# Fitting a minibinder to a molybdate-binding protein

A tryptophan, with its broad ring and hydrogen-bonding nitrogen, sits on a strand at the heart of this site. It belongs to the target, the substrate-binding protein of a molybdate ABC transporter from Thermoactinomycetaceae.

Target sequence: MIRMFAFFMLLSGLVTGCSPSSGKATLIVSAPASMSDAVSEITRKFEASHPQVDVKVNFGASGSLKQQIEKGAPVDVYLSAGKKEMDALTGKNLILKQTVHSFAGNSLVLIEPKTGSDHLQSLNDLTAPRVKWVAIGEPKFVPAGRYADQALHSFHLWDDLKHKFVFGKDVRQVLTYVEQGQVNAGIVYKTDALTSKKVRIVQTLPENSHQPIQYFVGTVKQTKQAGIAAEYEKFLLSKQSILILHKYGFVTKQQ

Starting minibinder, 83 residues: MTRAEMKAFLRQKFEAILDTLLAQIHEVDRQIAATGGSGPRADELYIELDRLEREHQGNKITMIDLLMSDDDELLREWVRLMQ

Folding the sequences together gives this model.
């Protein structure tokens, strides 16, 4: 028994270079695709000041990430691009309600490809026969798509355009479809458009055409990393992270 | 066929399918309106409308993904299937 224990310990020591996680605690964060650049930089800065922590970020549509949490995915911290998704999880007692904070805002924009463009001027131009395809996020799962739905209904354009829509799985897929010129136009966040040199902003949609765009953070109730989750939330709300959010074009309350 | 020629062929074929599906959607909408929008016949027509709209969306996504692809074997396979 003692000889087998010693042999196992020696074998573990000899393969330390093959260990994937070097003994660090792992924090799992689910975050909106629209925040990928900002959250990746914030996370890298957090890890630099917390060398005992390895943060894994899953990017996607907030509604899809919400469903993963509802199905028991081992998520510690949830960032949402929509109030609806956060409210659904808190209403099911899956998010620690006292940890929920709004931390950023955005604008909704109509974009077109820079090259071969139809020279669109506004949302109303989308009804023109030369406009075949318009990419938006799938409204059921993608908050940017839900905001687009609201705006297009506010302009009385939804029914005229509904067969032109190409539904992206998240807002970054919408951006990619426009960048590649495979659709005539798309609706994304201003921050998404600013990441690309291949698209032109045609119009910023009026704030009164949709509900306020707010990003939320909260800690998943089932977390086994509550202390680290609290430190990550604190860091996300810090002055350093606010500066990073502003760098990427997000707005904050004290902008 | 070059990659560009395969993509142009596939776009044309998919757009023809999409035009046909859209015409079918408009016809089902007209039939629903003729029922007054309710009743057992309208319920059957709403099921058909939902099927057609899902097929229309699925074909748009498939076309877009193929037009973005760099996989020549995939494109060649689709060209064969649609000839």
């Amino acid at each position: 028994m003692i000889r087998m224990f010693a042999f196992f310990m020696l074998l573990s020591g000899l393969v330390t270079g093959c260990s994937p996680s070097s003994g660090k605690a792992t924090l799992i964060v689910s975050a909106p695709a629209s925040m990928s650049d900002a959250v990746s930089e914030i996370t890298r800065k957090f890890e630099a000041s917390h060398p005992q922590v390895d943060v894994k970020v899953n990017f996607g549509a907030s509604g899809s990430l919400k469903q993963q949490i509802e199905k028991g995915a081992p998520v510690d911290v949830y960032l949402s691009a929509g109030k609806k998704e956060m409210d659904a999880l808190t209403g099911k007692n899956l998010i620690l309600k006292q940890t929920v904070h709004s931390f950023a805002g955005n604008s909704l924009v109509l974009i077109e490809p820079k090259t071969g463009s139809d020279h669109l001027q506004s949302l109303n131009d989308l009804t023109a026969p030369r406009v075949k395809w318009v990419a938006i996020g799938e409204p059921k799962f993608v908050p940017a798509g839900r905001y687009a739905d609201q705006a297009l209904h506010s302009f009385h354009l939804w029914d005229d355009l509904k067969h032109k829509f190409v539904f992206g799985k998240d807002v970054r897929q919408v951006l990619t479809y426009v960048e590649q010129g495979q659709v005539n136009a798309g609706i994304v966040y201003k921050t998404d458009a600013l990441t690309s040199k291949k698209v032109r902003i045609v119009q910023t949609l009026p704030e009164n055409s949709h509900q306020p765009i707010q990003y939320f953070v909260g800690t998943v109730k089932q977390t086994k990393q509550a202390g680290i989750a609290a430190e990550y939330e604190k860091f996300l709300l810090s002055k350093q992270s606010i500066l990073i959010l502003h760098k990427y074009g997000f707005v904050t309350k004290q902008q | 066929m070059t990659r560009a020629e395969m993509k142009a062929f596939l776009r044309q074929k998919f757009e023809a399918i999409l035009d046909t599906l859209l015409a079918q959607i408009h016809e089902v909408d007209r039939q629903i309106a003729a029922t007054g929008g309710s009743g057992p016949r309208a319920d059957e027509l709403y099921i058909e409308l939902d099927r057609l709209e899902r097929e229309h969306q699925g074909n748009k996504i498939t076309m877009i993904d193929l037009l973005m692809s760099d996989d020549d074997e995939l494109l060649r396979e689709w060209v064969r299937l649609m000839q």

That tryptophan is W133. The target also presents F165 and V166 on a strand, K162, H163, Y177 and Q180 in helices, and K132, Q182 and V183 in loops. The binder faces them with helices 1 and 2.

All structures and binding effects here are computed predictions, not measurements. Each mutant is compared with its parent, the best design so far.

## L22F

Q: Binder L22, in helix 1, rests against target H163. Quick sanity check on L22F: predicted gain, loss, or wash?

A: Loss. The phenylalanine still meets H163 but finds no new partner, so its extra bulk may simply be harder to accommodate.

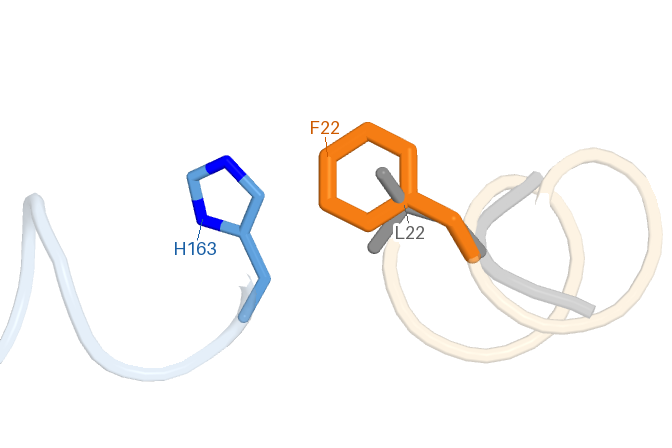
L22F beside target H163, with the old side chain in gray, the new one in orange and the target in blue. Here and below, any dashes link polar atoms that lie close in one sampled model; a bond that most other predictions lack is treated as absent in the text.

## M68H

Q: Binder M68, in helix 2, lies against target Y177, Q180 and Q182. Is M68H a good idea or a bad idea for binding?

A: Bad idea; predicted binding drops sharply. The binder can no longer be placed reliably on the target. A rigid, polar ring probably cannot follow this surface as flexible methionine does.

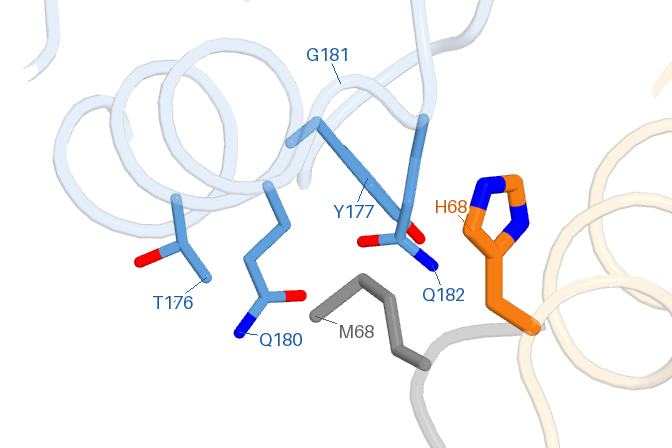
M68H with target Y177, Q180 and Q182.

## E53P

Q: Binder E53, in helix 2, only grazes target H163. Is E53P tolerated without loss of predicted affinity?

A: No, affinity is predicted to fall. Proline makes no lasting contact with the target. It also lacks the backbone NH that helices rely on, so it may distort helix 2.

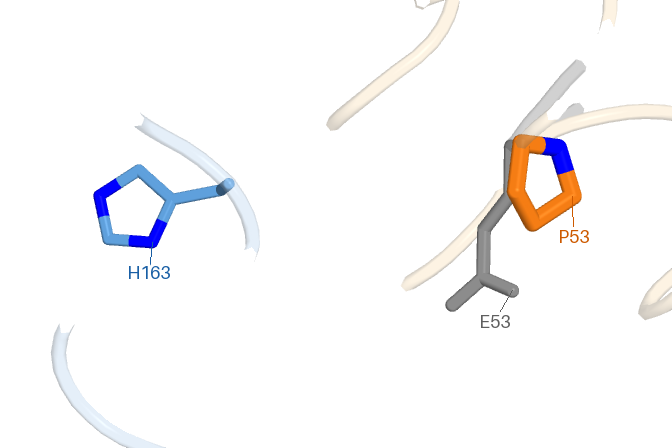
E53P near target H163.

## M68W

Q: M68W puts tryptophan in place of the helix 2 methionine that touches target Y177, Q180 and Q182. Does this mutant retain less predicted affinity than the parent?

A: Yes, far less. No trustworthy model of the complex emerges. With histidine and tryptophan both failing, the position seems to need a slender, flexible chain.

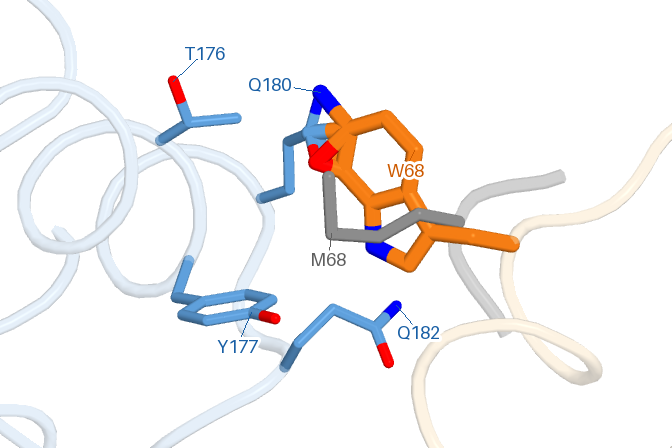
M68W with target T176, Y177, Q180 and Q182.

## L67V

Q: Binder L67, in helix 2, leans on target Q182. A quick check on L67V: gain, loss, or wash?

A: A large predicted loss. Valine still touches Q182, and binder I25 picks up target H163, so the contacts do not explain the drop. Valine's shorter reach and weaker preference for helices may contribute.

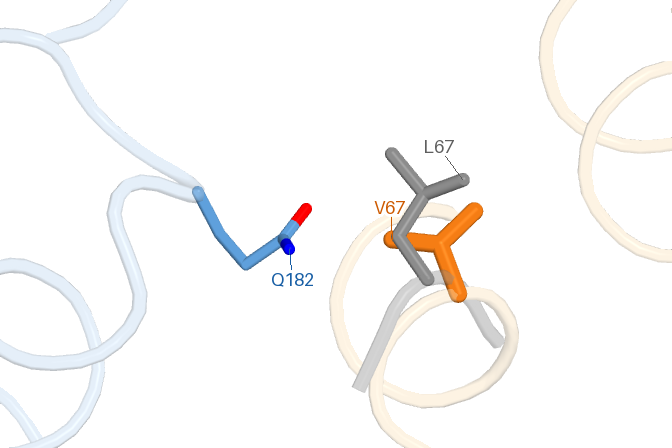
L67V beside target Q182.

## K60S

Q: Binder K60, in helix 2, lies along target W133 and hydrogen-bonds to the backbone of H163 and F165. How about K60S: good idea or bad idea?

A: Bad idea; modelled binding drops. Serine keeps the W133 contact but not the backbone bonds, probably because it is too short. Elsewhere, binder R11 gains a bond to the target's Q182 backbone, binder E15 bonds to W133, and binder I25 meets H163. Binder I64 and D65 lose their links to target Q182 and Y177, respectively.

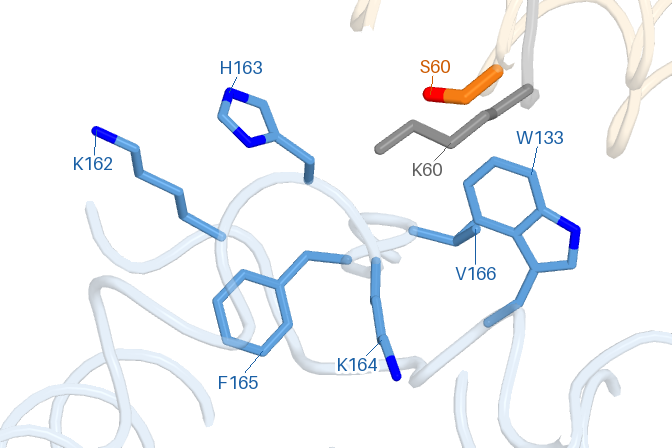
K60S with target W133, H163 and F165.

## L22Q

Q: Binder L22 offers target H163 a nonpolar surface on helix 1. Is L22Q tolerated without loss of predicted affinity?

A: No, computed affinity is lost. Glutamine only brushes H163. Taken with L22F, this suggests that both leucine's size and its nonpolar character suit the spot.

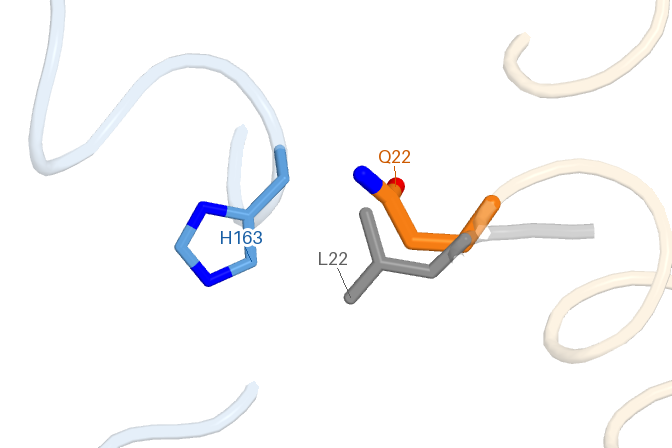
L22Q next to target H163.

## D65L

Q: Binder D65, in helix 2, hydrogen-bonds to target Y177. Does the D65L mutant retain less predicted affinity than the parent?

A: Yes, much less, and its placement on the target becomes uncertain. Leucine cannot accept the hydrogen bond, but the mutation also removes a charge and adds a greasy surface. Any of these could be responsible.

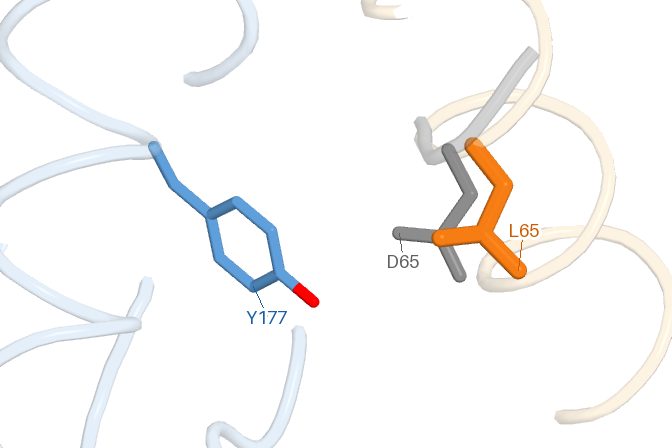
D65L beside target Y177.

## K60M

Q: Binder K60 reaches from helix 2 past target W133 to the backbone of H163 and F165. Quick sanity check on K60M: gain, loss, or wash?

A: A heavy predicted loss, with no dependable bound arrangement. Methionine has much of lysine's length but, like serine, lacks its ammonium tip. That charged hydrogen-bond donor is probably what the target backbone favors.

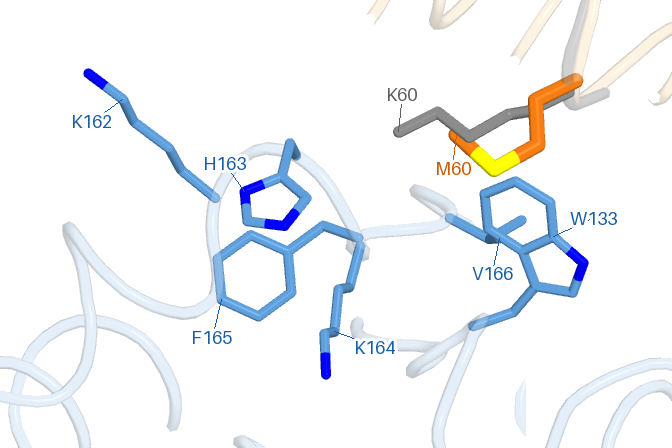
K60M with target W133 and the stretch from K162 to V166.

## H56F

Q: Binder H56, in helix 2, makes only glancing contact with target H163. Is H56F a good idea or a bad idea for binding?

A: Good idea, predicted affinity rises, and this mutant becomes the parent. Phenylalanine settles against H163, plausibly giving it a better nonpolar face to rest on.

Helix 1 also engages further: binder R11 bonds to the target's Q182 backbone, binder E15 bonds to W133, and binder D19 forms a salt bridge with K132. Binder Q57 and I64 no longer nestle against target F167 and Q182, respectively. Binder D65 loses its bond to Y177, so that bond alone may not explain D65L.

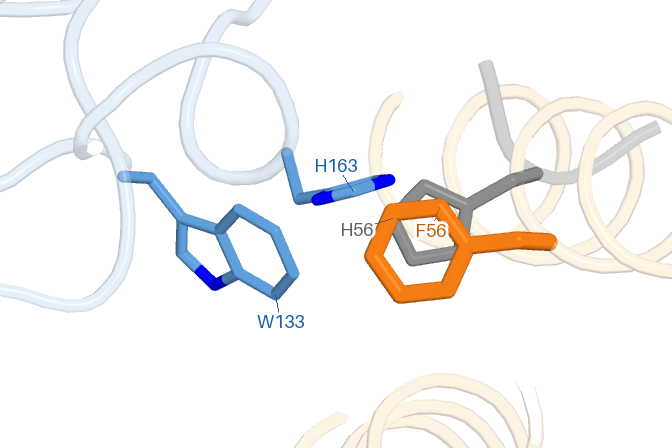
H56F with target W133 and H163.

## K60M on the H56F parent

Q: With F56 a helical turn away, binder K60 still touches target W133 and bonds to the H163 and F165 backbone. Is K60M tolerated here without loss of predicted affinity?

A: No, predicted affinity falls steeply, and again the complex cannot be modelled with confidence. F56 apparently does not make up for the missing ammonium group.

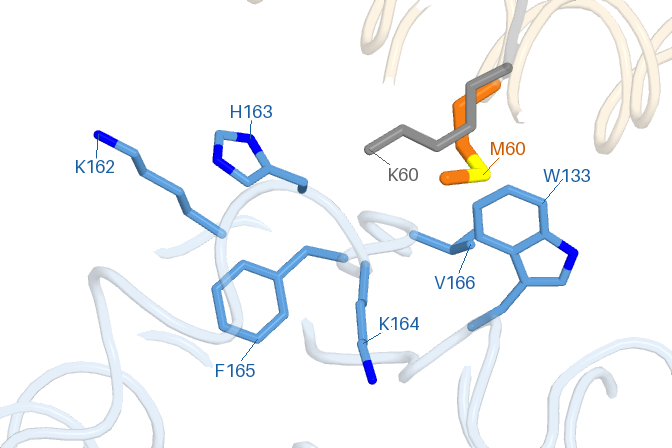
K60M with target W133, H163 and F165.

## D19E

Q: Binder D19, in helix 1, forms a salt bridge with target K132. Does the D19E mutant retain less predicted affinity than the parent?

A: Yes, it retains less. Glutamate keeps the charge but holds no stable contact. Hydrogen bonds also vanish from binder R11, E15 and E53 to the target's Q182 backbone, W133 and H163, respectively, although binder Q57 regains target F167. The longer chain may misplace the charge and nudge the whole binder.

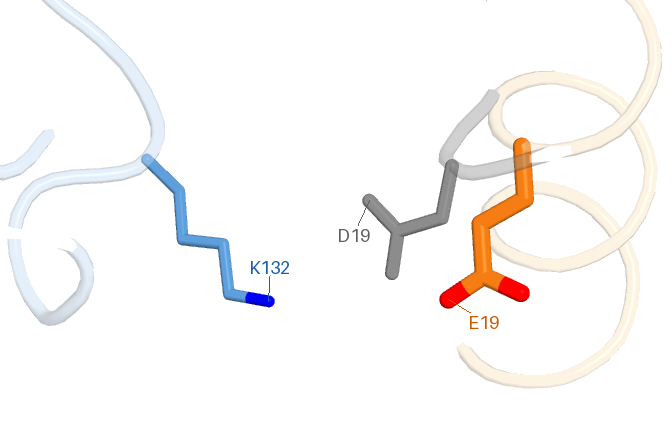
D19E near target K132.

## I64F

Q: Binder I64, in helix 2, sits against target V166 and Y177. A quick check on I64F: gain, loss, or wash?

A: A predicted gain, so the parent now carries H56F and I64F. The ring keeps those partners and also reaches target W133, Q182 and V183. It probably fills a largely nonpolar hollow that isoleucine leaves partly empty. The gain comes even though binder K60 gives up its bond to the H163 backbone.

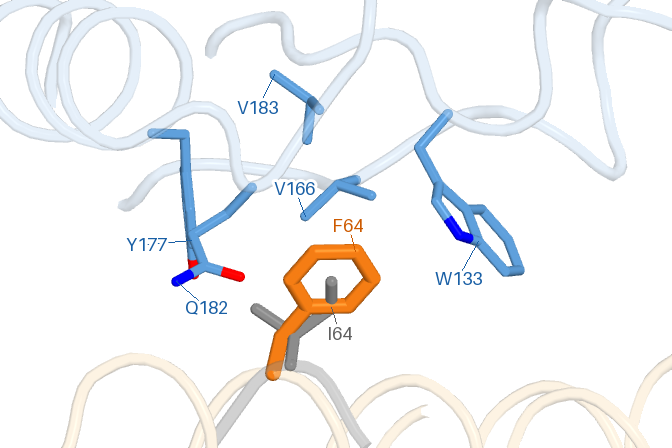
I64F among target W133, V166, Y177, Q182 and V183.

## E15I

Q: Binder E15, in helix 1, hydrogen-bonds to target W133. How about E15I: good idea or bad idea?

A: Bad idea; binding is expected to drop. Isoleucine finds no steady partner, although binder K60 recovers its bond to the target's H163 backbone. This position probably faces the tryptophan's ring NH, where an acceptor is more useful than a hydrocarbon.

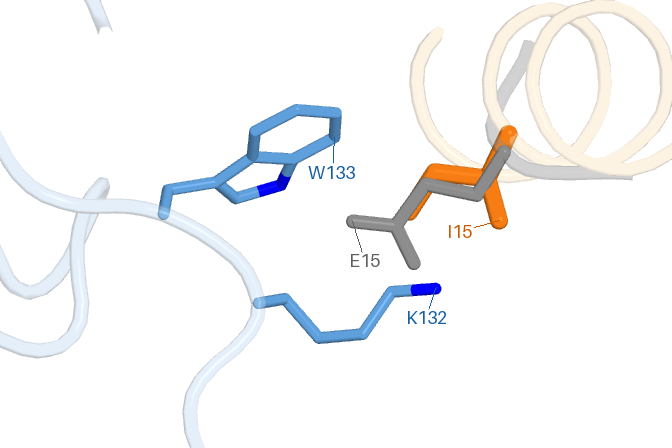
E15I with target K132 and W133.

## E53K

Q: In this parent, binder E53 on helix 2 both touches target H163 and hydrogen-bonds to it. Is E53K tolerated without loss of predicted affinity?

A: No, modelled affinity declines. Lysine does not stay in contact with the target. It cannot accept a hydrogen bond as glutamate does, and its positive charge may be unwelcome at a site bordered by target lysines.

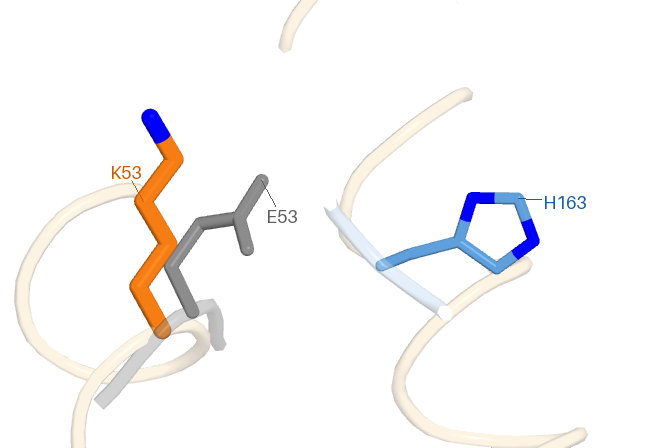
E53K beside target H163.

## D19Y

Q: D19Y replaces the helix 1 aspartate that pairs with target K132. Does this mutant retain less predicted affinity than the parent?

A: No, it retains about the same, and the parent keeps D19. Tyrosine lies against K132, so contact between ring and lysine may offset the lost salt bridge. Set beside D19E, this suggests that engaging K132 matters more than carrying a negative charge.

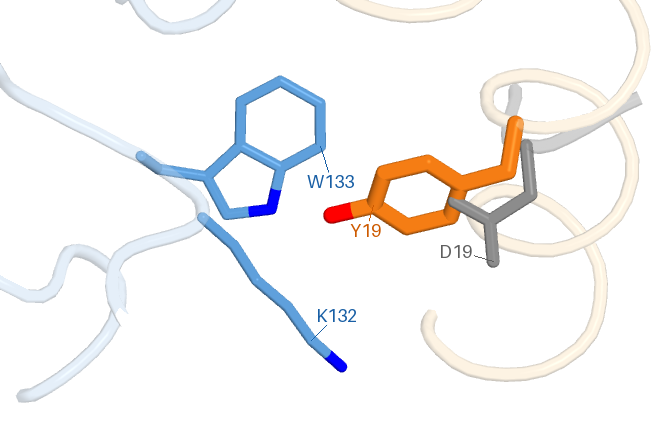
D19Y with target K132 and W133.

## F56L

Q: Binder F56, in helix 2, presses against target H163. Quick sanity check on F56L: gain, loss, or wash?

A: A predicted loss. Leucine still meets H163, and binder K60 regains its bond to that residue's backbone, but binder E53 no longer fits snugly against the histidine. Since phenylalanine outdoes both histidine and leucine, the position seems to favor a side chain that is both flat and nonpolar.

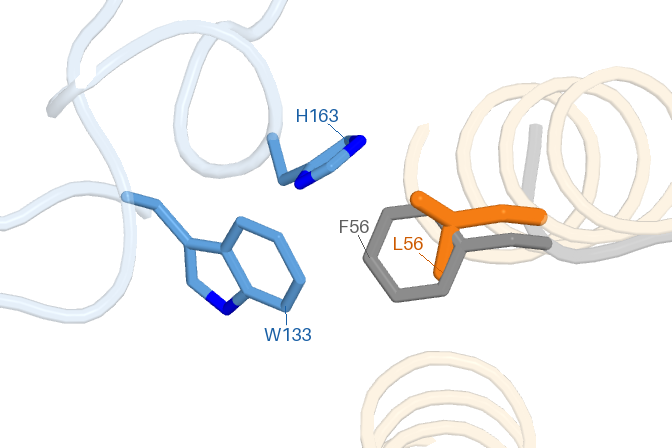
F56L with target W133 and H163.

## D29E

Q: Binder D29, in helix 1, has no persistent contact with the target. Is D29E a good idea or a bad idea for binding?

A: Neither, really. Predicted binding holds about steady, and the mutation is not kept. Glutamate reaches target K162 and forms a salt bridge, but the cost of shedding water and ordering flexible side chains may cancel the benefit.

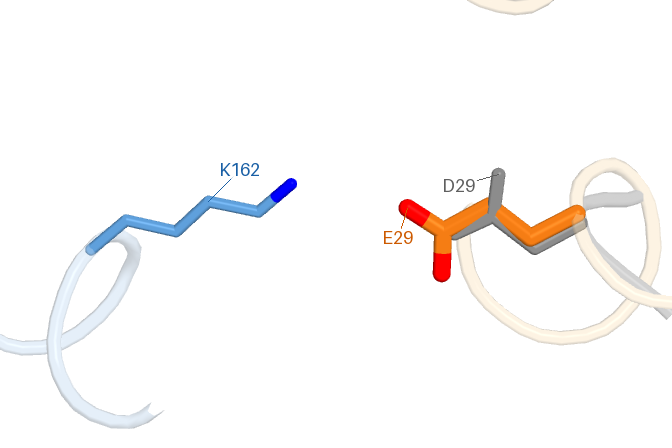
D29E near target K162.

## The resulting design

The best design carries H56F and I64F. It is predicted to bind far better than the starting design, and its interface is modelled with confidence.

Final sequence: MTRAEMKAFLRQKFEAILDTLLAQIHEVDRQIAATGGSGPRADELYIELDRLEREFQGNKITMFDLLMSDDDELLREWVRLMQ

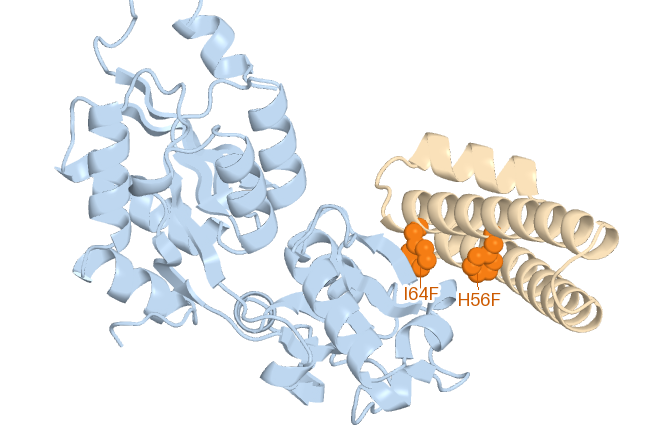
The whole final complex, with the target in pale blue, the binder in pale orange, and the H56F and I64F side chains as orange spheres.

## What this target wants from a binder

The predictions favor a well-fitted nonpolar face on binder helix 2. Phenylalanine at 64 spans target W133, V166, Y177, Q182 and V183, while phenylalanine at 56 covers H163. Around them, the preferred binder residues are flexible methionine at 68 against Y177 and Q180, leucine at 67 against Q182, and leucine at 22, from helix 1, against H163. Binder L18 and M63 also touch W133, though no mutant tests them.

They also favor well-placed polar groups on the binder: lysine at 60 for the target's F165 backbone, glutamate at 15 for W133, glutamate at 53 for H163, and aspartate or tyrosine at 19 for K132. Binder R11 bonds to target Q182 but is untested.

The changes to avoid, as modelled, are rings at 68, valine at 67, leucine in place of D65, and removal of the charged tip at 60. Proline or lysine at 53, isoleucine at 15, glutamate at 19, leucine at 56, and a bulkier or more polar residue at 22 also fare worse. The predicted gains come from nonpolar rings that fill out existing contacts, whereas an added salt bridge to target K162 makes little difference.